# Fitting a nanobody to a charged helical surface

How do you hold on to a protein surface where a few greasy side chains lie among aspartates, glutamates and lysines? A binder has to cover the nonpolar parts without stranding the charges, which are otherwise content in water. That is the problem posed by our target, a glycosyl transferase family 28 C-terminal domain-containing protein from the Terrabacteria group.

Here is the target: MILVLLGTQNNSFHRLLEEVEKNIKNKTIQEEVIVQAGYTKFESKNMKIIDLMSKEELAEYQDKASLIITHGGVGSIISSIEKGKKVIAVPRKHEYGEHVNNHQIQIIKDFTDKGYIIGIENVEDLHDAIIKSKTFEPIKYQPNNSKMLKIIENFIENI

And here is the starting nanobody: EVQLVESGGGLVQPGGSLRLSCAASGRISSIFAVGWFRQAPGQEREFVALIQWGGDITDYSDSAKGRFTISRDNAKNTVYLQMNSLKPEDTGVYFCAAVLQNGVRFDYWGQGTQVTVSS

We number sequentially along each chain, without an antibody scheme. Every structure and outcome you will meet is a computational prediction, with no laboratory measurement behind it.

The site centers on a helical stretch of the target, from D125 to T135, and the loop that follows. The binder's framework residues F37 and F47 rest on target I131. Its CDR2 reaches toward K134, T135 and E137, while its CDR3 meets D125, D128 and K132.

## Round 1: I57T

Per the model, I57T probably impairs recognition of the target. The binder's I57, in CDR2, lies against target T135 and E137. Threonine keeps the branched shape but is smaller and more polar, so it may cover that patch less well. The variant has no reliable pose to check this against, and we keep the starting design.

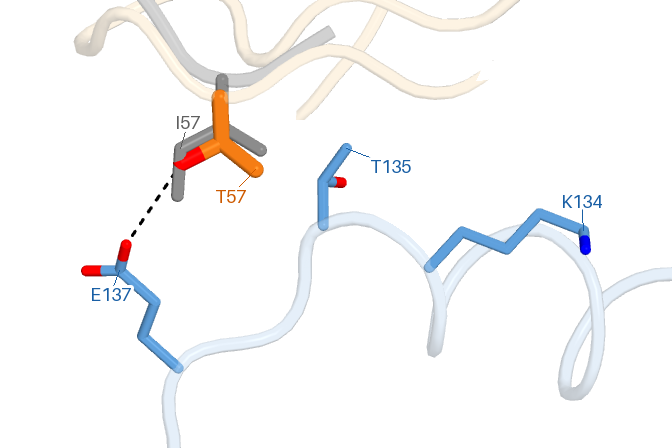
Binder change I57T near target K134, T135 and E137, with the old side chain gray, the new one orange and target residues blue, as in all the close-ups. Only one of the repeated predictions is pictured each time, with dashes for its possible hydrogen bonds; some don't hold up in repeat predictions, and the text doesn't count them.

## Round 2: L50Y

For L50Y, the predicted effect on binding is unfavorable. The binder's L50, also in CDR2, nestles against target I131 and T135. With tyrosine the model cannot place the binder convincingly, perhaps because a long, rigid ring is too much for this space. Leucine stays.

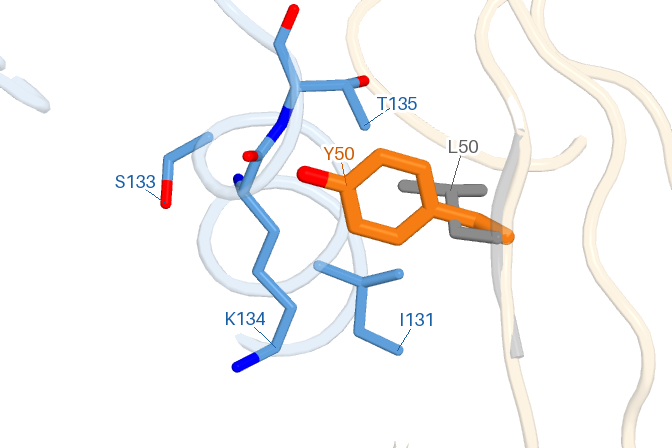
L50Y laid onto the earlier design's pose, with target I131, S133, K134 and T135.

## Round 3: F106L

The F106L form of the binder is predicted to grip the target less tightly. In CDR3, F106 leans on target D128 and I131, and its backbone hydrogen-bonds to D128. Leucine is still hydrophobic, but the docking becomes uncertain, suggesting that the broad, flat ring matters. We set it aside.

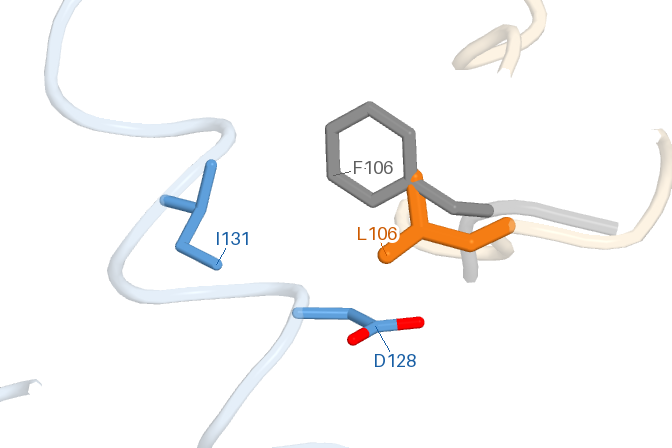
F106L laid onto the earlier design's pose, beside target D128 and I131.

## Round 4: R105K

The R105K variant probably binds worse, according to the model. Next door in CDR3, R105 touches target D125 and forms a salt bridge with it. Lysine keeps the charge while giving up arginine's forked hydrogen-bonding tip. No dependable pose emerges, so the cause is unclear, and arginine stays.

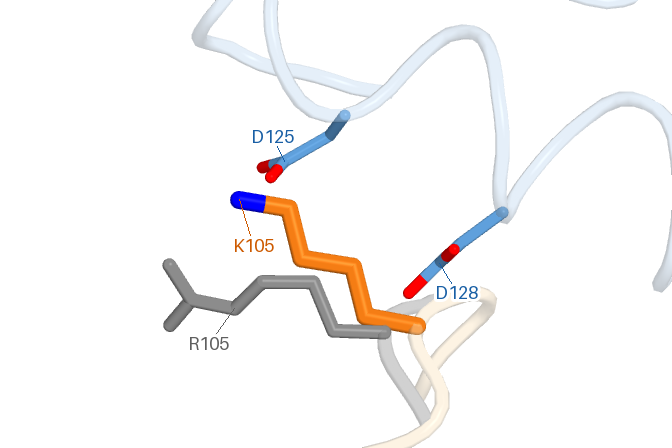
R105K laid onto the earlier design's pose, near target D125 and D128.

## Round 5: I57F

Benchmarked against the best design so far, still the starting one, I57F ranks lower for predicted binding. This time the side chain over target T135 and E137 grows, and again the model cannot settle on an arrangement. With both threonine and phenylalanine rejected, I infer that this spot prefers a medium-sized aliphatic group.

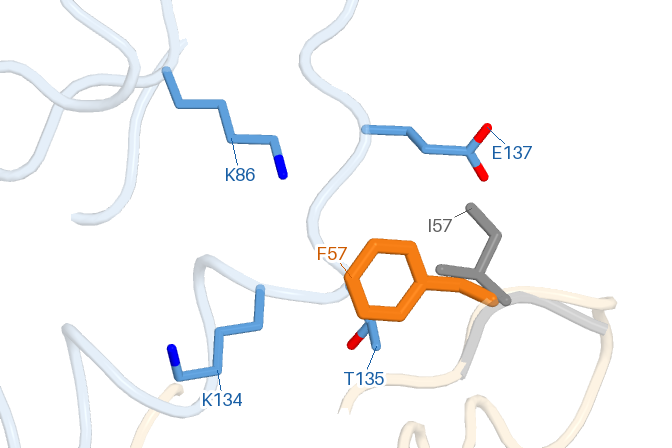
I57F laid onto the earlier design's pose, with target K86, K134, T135 and E137.

## Round 6: F106I

Bearing F106I, the binder is expected to bind less strongly. As with leucine, we trade the ring against target D128 and I131 for an aliphatic group, and the placement becomes doubtful. Hydrophobicity alone seems insufficient, so phenylalanine remains.

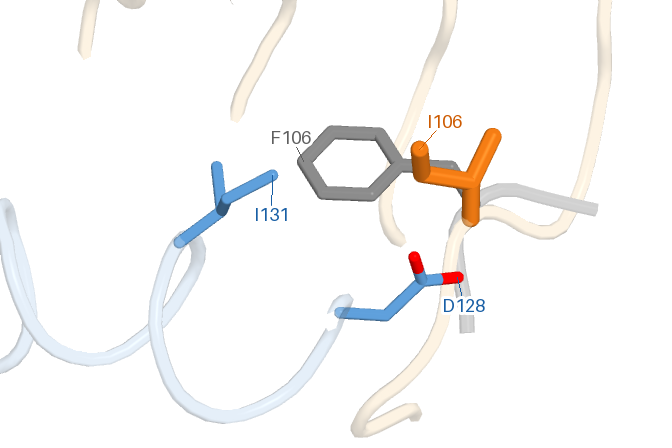
F106I laid onto the earlier design's pose, beside target D128 and I131.

## Round 7: L50I, Q101R and G103S

Per the model, L50I, Q101R and G103S together probably enhance recognition of the target. The binder's I50 keeps leucine's contacts with target I131 and T135 and adds K134. In CDR3, R101 only grazes target K132, as glutamine did, and S103 preserves glycine's backbone hydrogen bond to that lysine.

Elsewhere, binder V99 now meets target K132, while Q52 loses its hydrogen bond to the target's T135 backbone and V104 leaves target A129. We cannot credit any single change, and all three go forward.

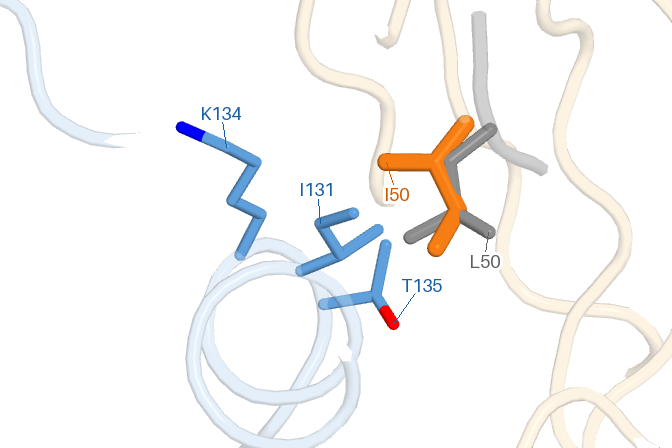
Binder change L50I, with target I131, K134 and T135.

## Round 8: T58D

For T58D, the predicted effect is strongly favorable. This CDR2 threonine has no consistent contact with the target, and aspartate merely brushes target T135. But look at what returns: binder Q52 again hydrogen-bonds to the target's T135 backbone, and binder V104 again rests on target A129.

Aspartate may help shape the loop, or its charge may suit the nearby target lysines. Its own contact does not explain so large a gain. This becomes the best design so far.

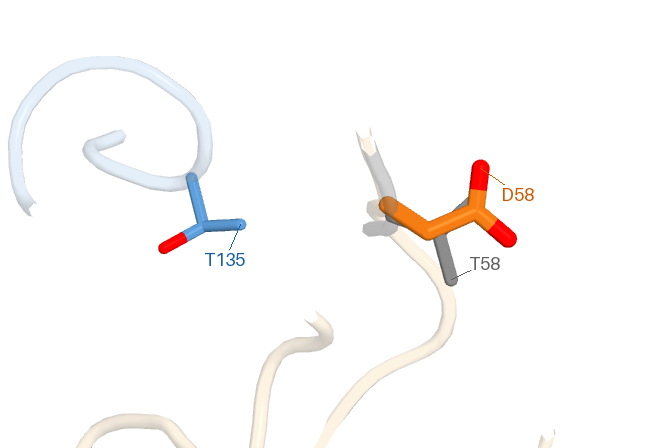
Binder change T58D, with target T135.

## Round 9: R101F

The R101F form is predicted to grip the target far less tightly. The binder's R101 only skims target K132, so you might think it expendable. Yet with phenylalanine the whole pose moves, and the backbone at 101 hydrogen-bonds to target K147 instead.

The salt bridge from binder D59 to target K134 disappears, as do the contacts of binder F32 with target F136 and binder V104 with target A129. Possibly a large aromatic group here encourages a different, poorer fit. We keep arginine.

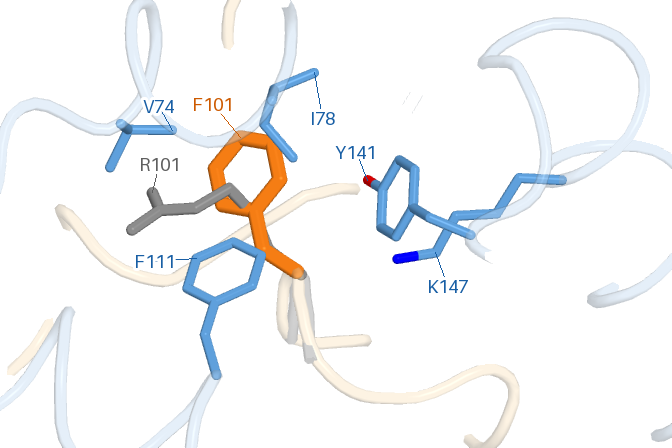
R101F with the old binder laid onto the new pose, among target V74, I78, F111, Y141 and K147.

## Round 10: F106E

The F106E variant probably binds much worse, in the model's view, and it finds no trustworthy pose. The change removes the ring covering target I131 and would put a negative charge beside target D128. Lost packing and repulsion could both contribute, and we discard it.

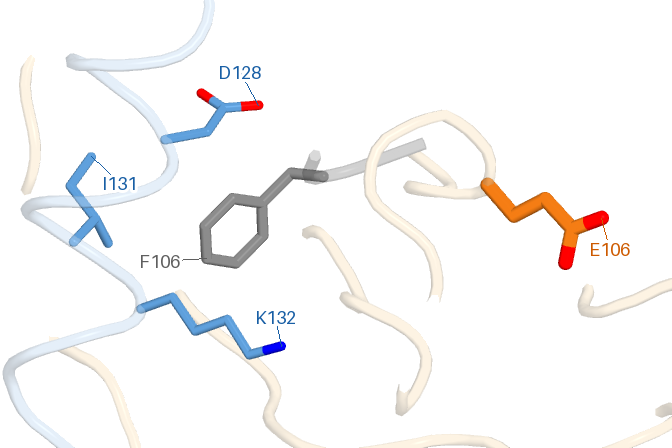
F106E laid onto the earlier design's pose, with target D128, I131 and K132.

## Round 11: F32H

Benchmarked against the best design so far, F32H ranks higher for predicted binding. In CDR1, F32 lies against target K132, T135 and F136. Histidine gives up F136, keeps the other contacts and adds a hydrogen bond to T135. A ring that can both pack and hydrogen-bond appears to suit this polar end of the helix, and we carry it forward.

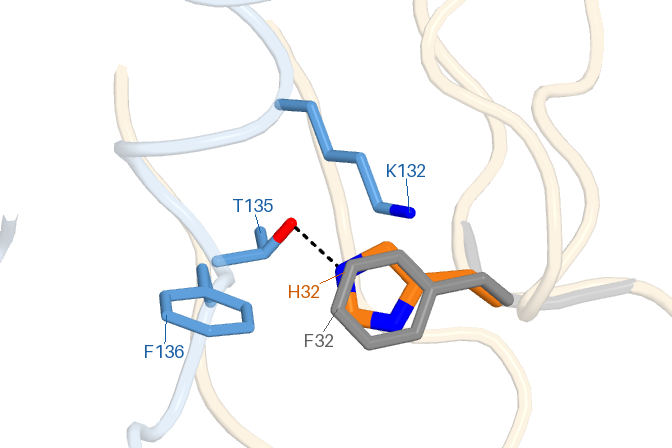
Binder change F32H, with target K132, T135 and F136.

## Round 12: Q52R, R101V and R105K

Bearing Q52R, R101V and R105K, the binder is expected to bind with about unchanged strength. R52 keeps glutamine's packing and hydrogen bond at target T135, and turns the hydrogen bond with target E137 into a salt bridge. By now the binder's backbone at 101 hydrogen-bonds to target K132, and valine preserves that. K105 still pairs with target D125.

So the same partners remain engaged, although small gains and losses could be cancelling. None of these changes is kept.

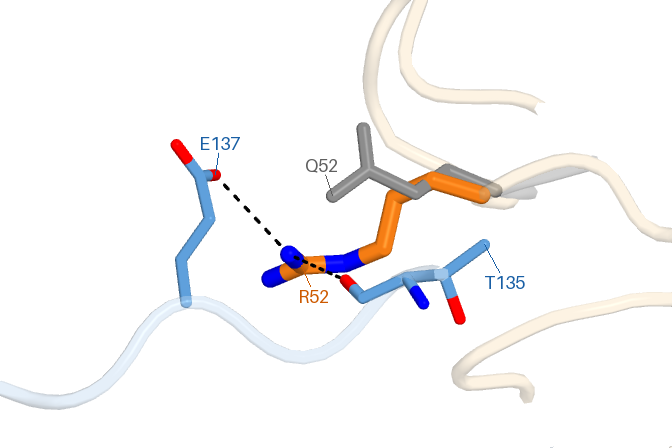
Binder change Q52R, with target T135 and E137.

## Round 13: I50L, R105T and F106Y

Per the model, I50L, R105T and F106Y together probably impair recognition severely. L50 touches target I131, K134 and T135, just as isoleucine does, and Y106 reproduces phenylalanine's contacts. T105, short and neutral, loses the salt bridge and only grazes target D125 and D128. Binder V99 also slips off target K132, and binder V104 off target D125.

The missing charge is a natural suspect, but this round cannot separate the causes. We drop the whole set.

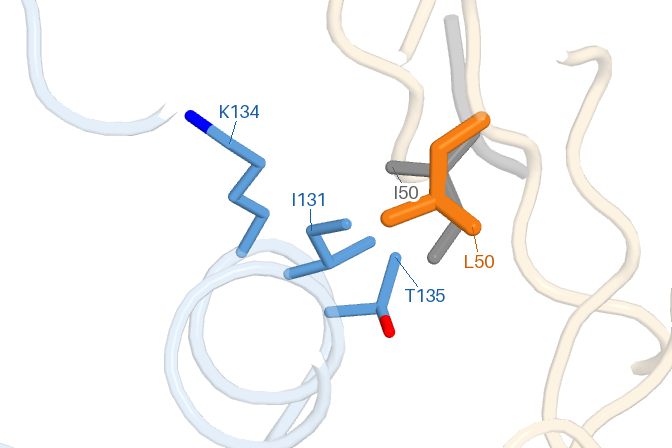
Binder change I50L, with target I131, K134 and T135.

## Round 14: F106Y

For F106Y alone, the predicted effect is unfavorable. Tyrosine keeps the packing against target D128 and I131 and the backbone hydrogen bond to D128, so the contacts do not explain the loss. Perhaps the added hydroxyl is awkward to accommodate.

The decline is smaller than in round 13, suggesting that I50L, R105T or both add to the cost there. Phenylalanine stays.

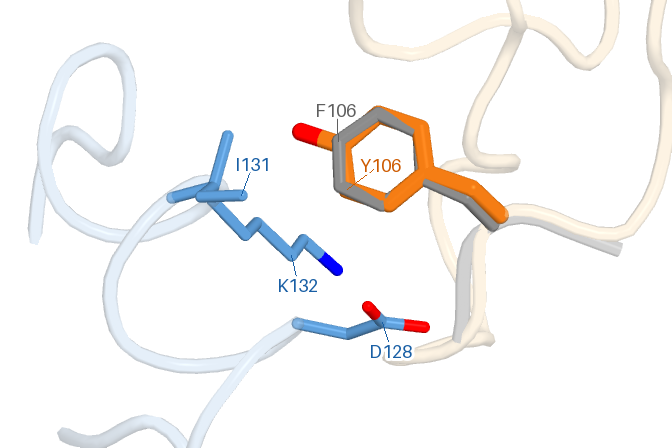
Binder change F106Y, with target D128, I131 and K132.

## Round 15: R105K

The R105K form is predicted to grip the target about as tightly as the best design so far. Lysine still touches target D125, though here without the salt bridge. Recall that this same change hurts the starting design. The remodelled interface may depend less on that one pairing, a reminder that a substitution's effect depends on its background. With no gain, we retain arginine.

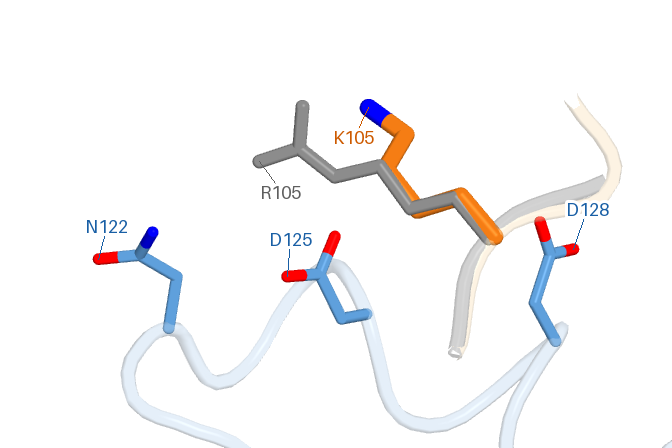
Binder change R105K, with target N122, D125 and D128.

## What this target wants from a binder

The best design overall comes from round 11 and carries F32H, L50I, T58D, Q101R and G103S. Its predicted binding is far better than the starting design's, and the model is confident of its interface.

Here is its sequence: EVQLVESGGGLVQPGGSLRLSCAASGRISSIHAVGWFRQAPGQEREFVAIIQWGGDIDDYSDSAKGRFTISRDNAKNTVYLQMNSLKPEDTGVYFCAAVLRNSVRFDYWGQGTQVTVSS

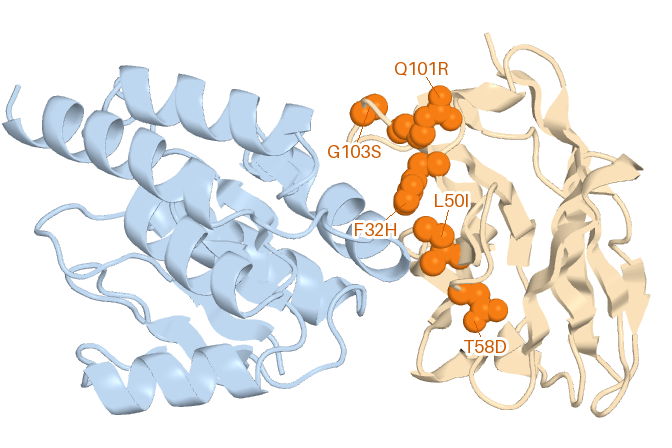
The whole final complex, with the target pale blue, the binder pale orange and side chains that differ from the start as orange spheres.

The predictions favor a hydrophobic center, with binder F37, F47, I50 and F106 gathered around target I131. They favor phenylalanine at 106 over every replacement tried, and medium-sized aliphatic side chains at 50 and 57.

Around that center, they favor polar partners. Binder H32 and Q52 hydrogen-bond to target T135, and Q52 also to E137. Binder D59 pairs with target K134, and R105 with target D125, although lysine serves about as well at 105 in the improved design. CDR3 holds target K132 through the backbone of L100, R101 and S103, while V104 covers target I120 and A129. Aspartate at binder position 58 is strongly favored despite making little direct contact.

The predictions argue against bulky aromatics at binder positions 50, 57 and 101, threonine at 57 and, especially, glutamate at 106. Less certainly, they caution against a short, neutral side chain at 105.